# Designing a nanobody against a bacterial 2-on-2 hemoglobin

How does a binder grip a surface where oily side chains lie among charged ones? Burying the oily ones is favorable, but stripping water from a charge is costly without a suitable partner. A largely helical site on a bacterial 2-on-2 hemoglobin poses this problem for a nanobody.

The target sequence is: MPLGEAEVFDALGPGGFGPLVAAFYRRVRADDLLGPMYPPGEWAQAEWRLRAFLDQRFGGPMAYSERRGHPRLRMRHAPFAIGEPERDRWLALMAAAMEEVAVSDAVTEVVAPFFLMVAEGMRNR

The starting nanobody is: QLQLVESGGGLVQAGGSMRLSCAASRNVRLDALGWHRQAPGKQRELVAKIIMRFIIPADSVKGRFTISRDNTKNTVYLQMNSLKVEDTAVYYCAAYDIDIRKDYWGQGTQVTVSS

Predicted starting complex, target first:
């Protein structure tokens, strides 16, 4: 049976989505297309927000909801044009991060459709 | 560095099916792979893209075309069903290497859909 969404957090092992999101943002911060979209000095907060959101979404702690309201993830990118190139870059960097931390096939099958939906949902062009 | 070779194009009647293949000269598991097409007098346009397990079909072909890959053969495929005359184009295989930020293109294969 495939993993349920609520089982993903535990299936990722120690740190939940932390290692994945760290690997992802290391790549984003160095990326010539996506990196400039983030205010200087806010990388740790961006990393925490995505980690907390994913942990909560996939069966982990409720820290995201408990500490902040429910701001939409795509609202944080509203000042920038986000089209197909930015969506594709986001997905490519996430894929590379998933490979680096060796996310299992079982987890990948569950999270990949969600990541596609998130990346597509960030578009405003 | 990376060579891409398309095959499988040709003449097909409207409503028919055709499968394109693209052989890569190295492992492309982590590359963003895709198919584009260029009809006479038009700009080249995305048909479908695959990034690991992320599959992104263009709206114009959604439900009719399916991109897939076989990593053991370093090959990406485009299955085209319910073909229309407006699908007539040269189809190009493409890869984007995220590490060096470079696009690679094949030579193209002609697909002609007749009524």
């Amino acid at each position: 049976m495939p993993l349920g969404e609520a089982e993903v957090f535990d299936a990722l092992g120690p740190g939940g989505f932390g290692p994945l999101v760290a690997a992802f943002y290391r790549r984003v911060r160095a990326d010539d297309l996506l990196g400039p979209m983030y205010p200087p000095g806010e990388w740790a907060q961006a990393e925490w927000r995505l980690r907390a959101f994913l942990d909560q979404r996939f069966g982990g702690p409720m820290a995201y909801s408990e500490r902040r309201g429910h701001p939409r993830l795509r609202m944080r990118h509203a000042p920038f044009a986000i089209g197909e190139p930015e969506r594709d870059r986001w997905l490519a960097l996430m894929a590379a991060a998933m490979e680096e931390v060796a996310v299992s096939d079982a987890v990948t099958e569950v999270v990949a459709p969600f990541f596609l939906m998130v990346a597509e949902g960030m578009r405003n062009r | 560095q990376l060579q891409l070779v398309e095959s499988g194009g040709g003449l097909v009647q409207a409503g028919g099916s055709m499968r394109l293949s693209c052989a890569a000269s190295r492992n492309v598991r982590l590359d963003a792979l895709g198919w584009h097409r260029q009809a006479p007098g038009k700009q080249r346009e995305l048909v479908a893209k695959i990034i690991m397990r992320f599959i992104i079909p263009a709206d114009s072909v959604k439900g009719r075309f399916t991109i897939s890959r076989d990593n053991t053969k370093n090959t990406v495929y485009l299955q085209m069903n319910s073909l229309k005359v407006e699908d007539t184009a040269v189809y190009y295989c493409a890869a984007y290497d995220i590490d060096i930020r470079k696009d690679y293109w094949g030579q193209g294969t002609q697909v002609t859909v007749s009524s």

The structures and binding effects here may be plausible, but all are computed rather than measured. Each candidate is made from the best design so far, called the template, and compared with it. Numbering is sequential along each chain and follows no antibody scheme.

1. Binder lysine 49, in CDR2, lies against target Asp88 and forms a salt bridge with it. Changing lysine 49 to arginine leaves predicted binding about equal: true or false? True, and the template stays. Arg49 keeps the same contacts with Asp88, which suggests that either positive side chain serves.

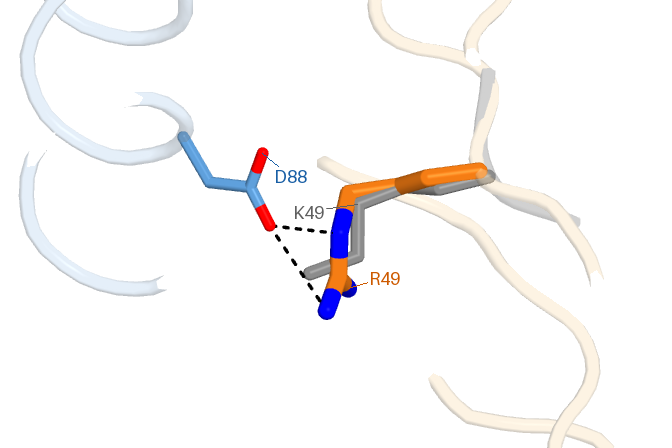
Lysine 49 to arginine is shown beside target Asp88, with the old side chain gray, the new one orange and the target blue. These views use one predicted model apiece and draw its polar contacts as dashes; the text goes by what most predictions agree on, which may be fewer bonds.

2. Binder isoleucine 56, in CDR2, rests against target Arg87 and Leu116. Is changing isoleucine 56 to asparagine predicted to give a stronger binder or a weaker one? A far weaker one. The candidate cannot be placed reliably on the target, perhaps because a small, neutral amide gives up nonpolar packing and offers little in return.

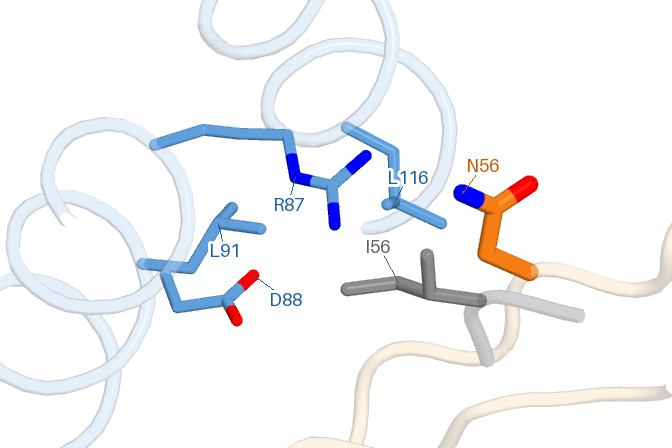
Isoleucine 56 to asparagine is shown with target Arg87, Asp88, Leu91 and Leu116.

3. Binder tyrosine 96, in CDR3, hydrogen-bonds to target Arg89. Would changing tyrosine 96 to threonine be likely to compromise the binder's hold? No, the predicted hold tightens, and this candidate becomes the template. Thr96 makes no steady target contact, but binder Ile98 leaves target Leu93 to lie against Arg89, with a backbone hydrogen bond. Removing the ring may let the loop settle better, outweighing the lost contact between binder Leu30 and target Glu99.

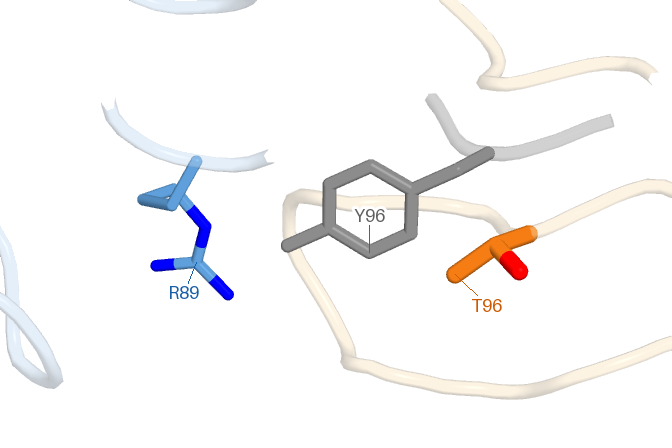
Tyrosine 96 to threonine is shown beside target Arg89.

4. Binder phenylalanine 54, in CDR2, sits among target Leu91, Ala95, Ala112 and Phe115. Can you tell whether changing phenylalanine 54 to tyrosine damages the interface? Yes, predicted binding suffers badly, and no dependable bound arrangement emerges. The added hydroxyl probably has to shed its water without finding a partner in this nonpolar pocket.

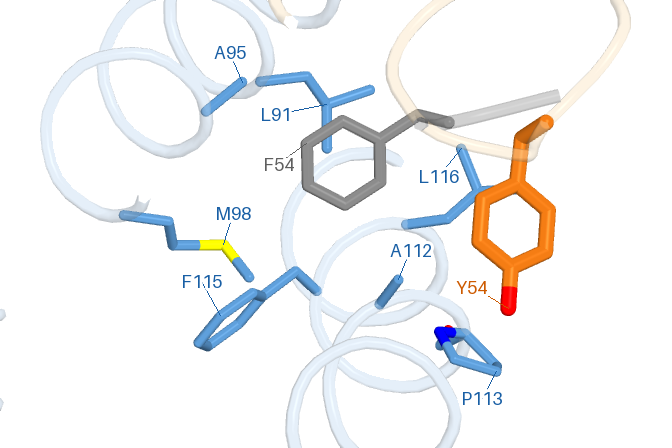
Phenylalanine 54 to tyrosine is shown among target residues including Leu91, Ala95, Ala112 and Phe115.

5. Binder isoleucine 51, in CDR2, touches target Asp88, Leu91 and Ala92. True or false: changing isoleucine 51 to valine gives a candidate expected to bind less tightly? True, far less tightly, and its position on the target becomes uncertain. Valine is only a carbon smaller, so reach toward this helix appears to matter.

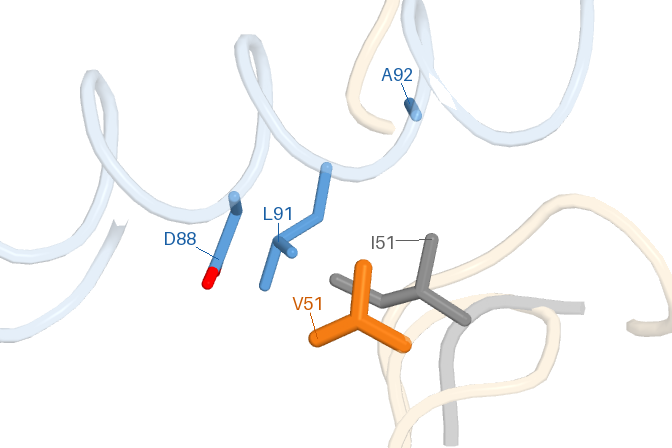
Isoleucine 51 to valine is shown with target Asp88, Leu91 and Ala92.

6. The template thus still has Ile51 against target Asp88, Leu91 and Ala92. What does changing isoleucine 51 to methionine do to binding strength? Predicted strength decreases. Met51 reaches Asp88 and Leu91 but misses Ala92, and binder Ile98 loses its contacts with target Arg89. A flexible, unbranched chain seems an imperfect substitute for isoleucine's shape.

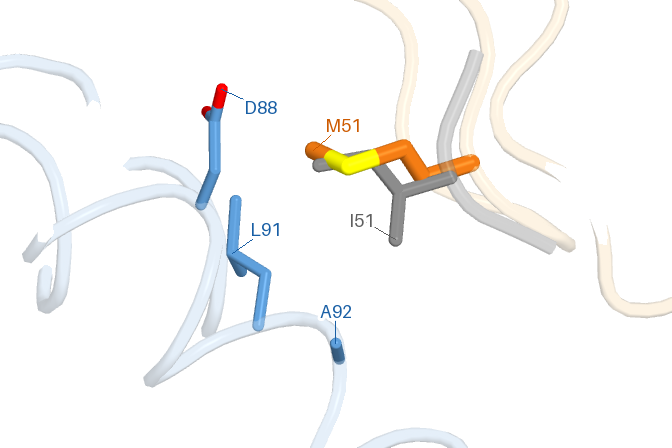
Isoleucine 51 to methionine is shown with target Asp88, Leu91 and Ala92.

7. This candidate changes binder isoleucine 56 to glutamate, where the old side chain leans on target Arg87 and Leu116. Is it true that candidate and template should bind about equally? No, the candidate is predicted to bind better and becomes the template. Glu56 forms a salt bridge with Arg87, while binder Arg53 gains contact with target Met98, and binder Phe54 with target Leu116. The charge pair probably repays the lost packing as neutral asparagine cannot.

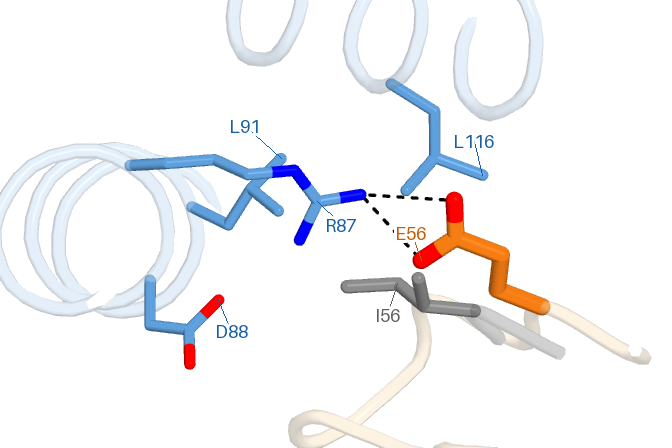
Isoleucine 56 to glutamate is shown with target Arg87, Asp88, Leu91 and Leu116.

8. Binder isoleucine 98 lies along target Arg89 and makes a backbone hydrogen bond with it. After changing isoleucine 98 to valine, which description fits better, a stronger binder or a weaker one? A much weaker one, by prediction. Val98 only grazes Arg89, and binder Arg53 loses target Met98. The shorter side chain may be unable to keep CDR3 seated.

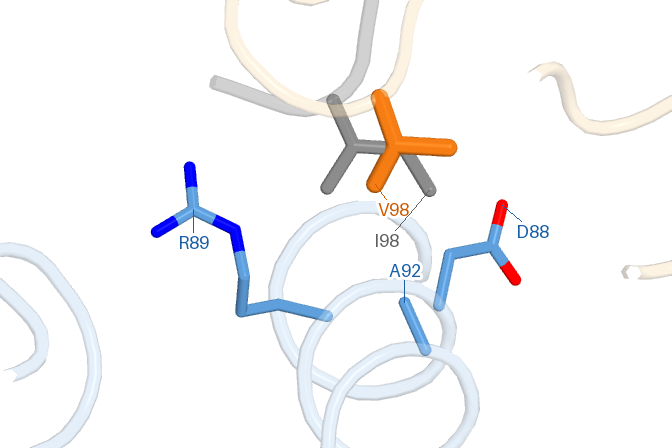
Isoleucine 98 to valine is shown with target Asp88, Arg89 and Ala92.

9. Binder Ile98 remains against the positively charged target Arg89. Is changing isoleucine 98 to aspartate likely to loosen the hold? Yes, the predicted loss is large, and no convincing complex forms. Aspartate could in principle pair with Arg89, but it removes nonpolar surface and may be repelled by nearby target Asp88.

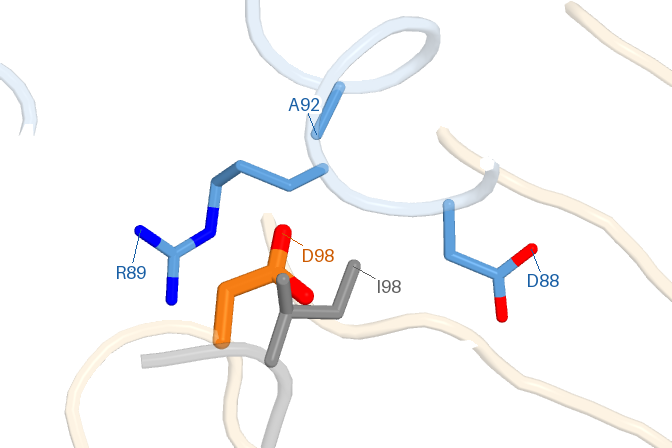
Isoleucine 98 to aspartate is shown with target Asp88, Arg89 and Ala92.

10. Binder methionine 52, in CDR2, touches target Ala95. Does changing methionine 52 to isoleucine harm the interface? Yes, modelled binding suffers greatly. Yet Ile52 touches Ala92 as well as Ala95, and binder Arg53 also reaches Ala95, so the contacts do not explain the result. Branching near the backbone might strain the loop.

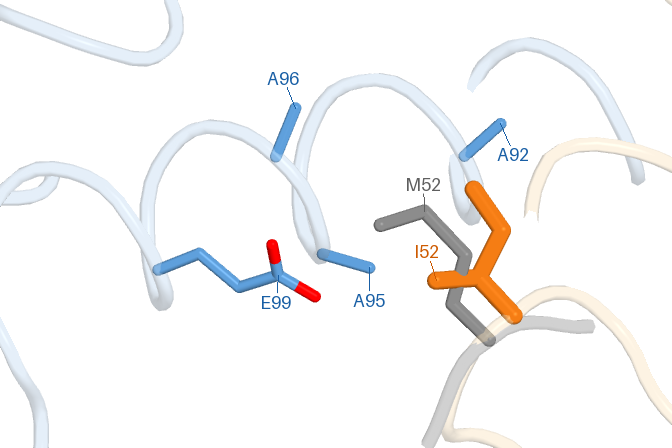
Methionine 52 to isoleucine is shown with target Ala92, Ala95, Ala96 and Glu99.

11. This candidate changes binder isoleucine 51 to asparagine, arginine 53 to glutamate and isoleucine 98 to leucine. In the template, Ile51 touches target Asp88, Leu91 and Ala92, Arg53 meets target Met98 and hydrogen-bonds to Thr108, and Ile98 holds target Arg89. True or false: the candidate is predicted to bind less tightly? True, by a wide margin, with no trustworthy placement. A polar residue at position 51 is a plausible cause, but the three effects cannot be separated.

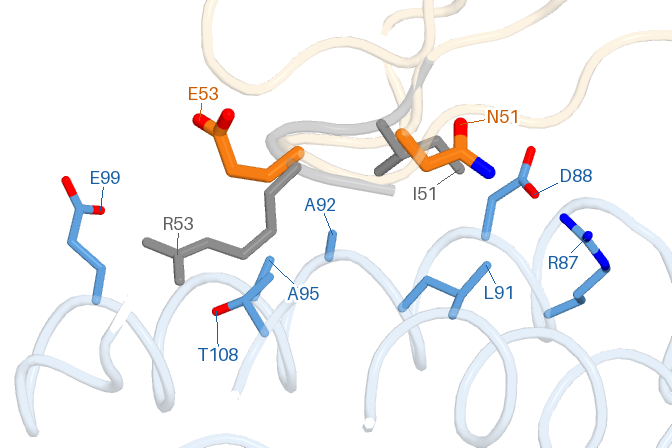
Arginine 53 to glutamate and isoleucine 51 to asparagine are laid onto the template's pose, near target Asp88, Leu91, Ala92 and Thr108.

12. Binder arginine 53, in CDR2, rests on target Met98 and Thr108, hydrogen-bonding to the latter. What is the impact of changing arginine 53 to proline? Computed binding strength is essentially unaffected, and the template stays. Pro53 still touches Thr108. Binder Ile98 gains target Ala92, while binder Met52 and Phe54 lose target Ala95 and Leu116, respectively. Arginine's charge and hydrogen bond appear dispensable here.

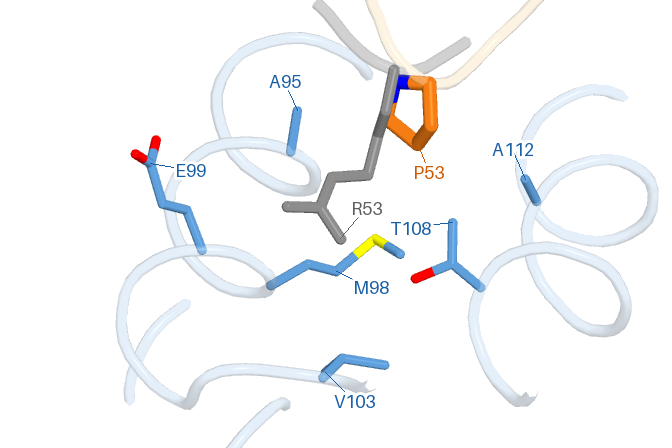
Arginine 53 to proline is shown among target residues including Met98, Thr108 and Ala112.

13. Binder Phe54 now nestles among target Leu91, Met94, Ala95, Ala112, Phe115 and Leu116. Changing phenylalanine 54 to isoleucine leaves binding about equal: true or false? False, the candidate is predicted to bind worse. Ile54 retains only Leu116, and binder Arg53 loses target Met98. Being nonpolar is apparently not enough without the ring's size and shape.

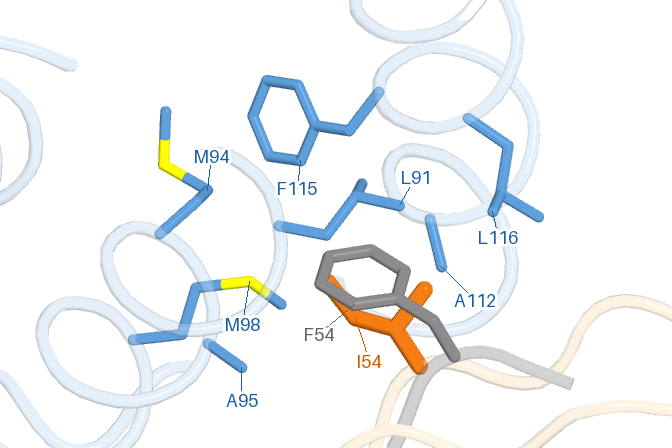
Phenylalanine 54 to isoleucine is shown among target residues including Leu91, Met94, Phe115 and Leu116.

14. This candidate changes binder methionine 52 to glutamine, arginine 53 to serine and proline 57 to tyrosine. Met52 touches target Ala95, Arg53 meets target Met98 and Thr108, and Pro57 has no lasting target contact. Should you expect a stronger binder or a weaker one? A far stronger one is predicted, and all three replacements enter the template. Gln52 keeps Ala95, Ser53 only brushes target Thr108 and Ala112, and Tyr57 makes no steady contact. Target Ala92 passes from binder Ile51 to Ile98, and binder Phe54 loses target Leu116. These contacts do not account for the gain. A more favorable CDR2 shape is possible, but no single replacement can be credited.

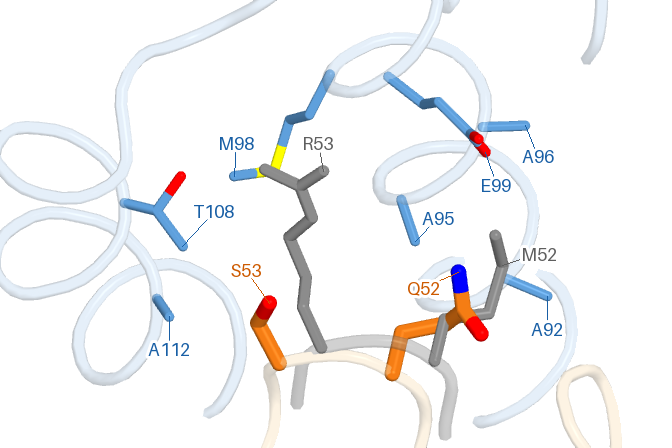
Arginine 53 to serine and methionine 52 to glutamine are shown near target Ala95, Met98, Thr108 and Ala112.

15. Binder arginine 101, in CDR3, lies against target Leu33 and Pro85, close to the like charge of target Arg89. Would changing arginine 101 to tyrosine compromise the hold? Yes, the predicted hold weakens sharply. Tyr101 touches Pro85 and hydrogen-bonds to its backbone, but misses Leu33, and binder Ile98 loses target Asp88. Arginine's flexible reach may be worth more than relief from repulsion.

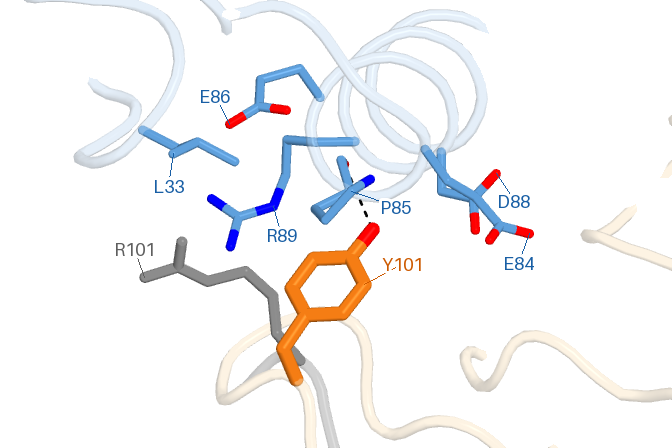
Arginine 101 to tyrosine is shown among target residues including Leu33, Pro85 and Arg89.

16. This candidate changes binder glutamine 52 to arginine, isoleucine 98 to glutamine and aspartate 99 to proline. Gln52 touches target Ala95, Ile98 lies on target Asp88, Arg89 and Ala92, and both Ile98 and Asp99 make backbone hydrogen bonds with Arg89. Can you say whether the interface is damaged? It is, with a large drop in predicted binding. Arg52 gains a salt bridge with target Glu99, but Gln98 no longer packs against Arg89, Pro99 loses its position's hydrogen bond, and binder Arg101 leaves target Pro85. Disturbing CDR3 probably outweighs the new charge pair, though no replacement is tested alone.

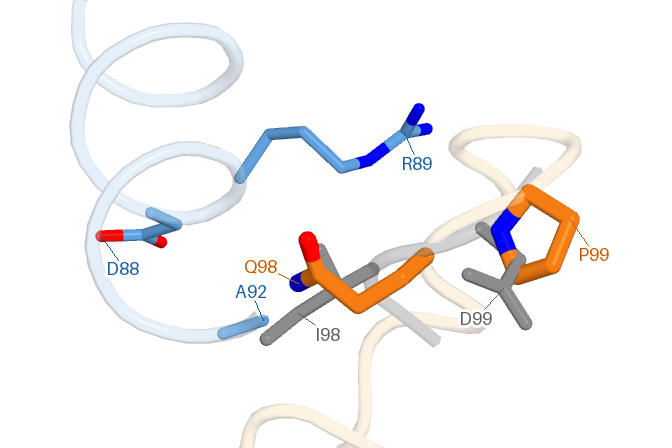
Isoleucine 98 to glutamine and aspartate 99 to proline are shown with target Asp88, Arg89 and Ala92.

The best design is candidate 14, which carries Gln52, Ser53, Glu56, Tyr57 and Thr96. Its interface is modelled with confidence, and it is predicted to bind far better than the starting nanobody.

Its sequence is: QLQLVESGGGLVQAGGSMRLSCAASRNVRLDALGWHRQAPGKQRELVAKIIQSFIEYADSVKGRFTISRDNTKNTVYLQMNSLKVEDTAVYYCAATDIDIRKDYWGQGTQVTVSS

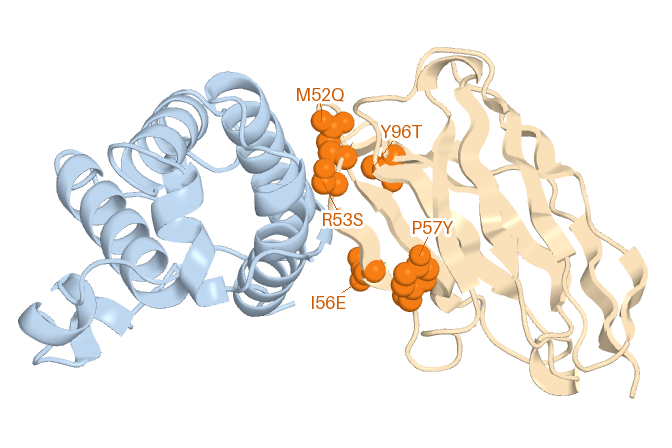
The final complex is shown with the target pale blue, the binder pale orange and the side chains that differ from the start as orange spheres.

What does this target want from a binder? The predictions favor closely fitted nonpolar side chains: phenylalanine at binder position 54 for the pocket around target Leu91 and Phe115, and isoleucine at 51 and 98 against the helix bearing Asp88 and Arg89. Around these they favor complementary charges, with glutamate at 56 facing target Arg87 and lysine or arginine at 49 facing target Asp88. The best design also keeps binder Arg101 against target Leu33 and Pro85. Its Asp99 backbone bond with target Arg89 and its Arg29 salt bridge with target Glu99 are not tested separately. Threonine is favored over tyrosine at binder position 96, position 53 need not be charged, and Gln52, Ser53 and Tyr57 are favored as a set.

In the binder, the predictions argue against tyrosine or isoleucine at 54, valine or methionine at 51, valine or aspartate at 98, isoleucine at 52, asparagine at 56 and tyrosine at 101. At the closely fitted positions, even an added hydroxyl or a missing carbon carries a large predicted cost.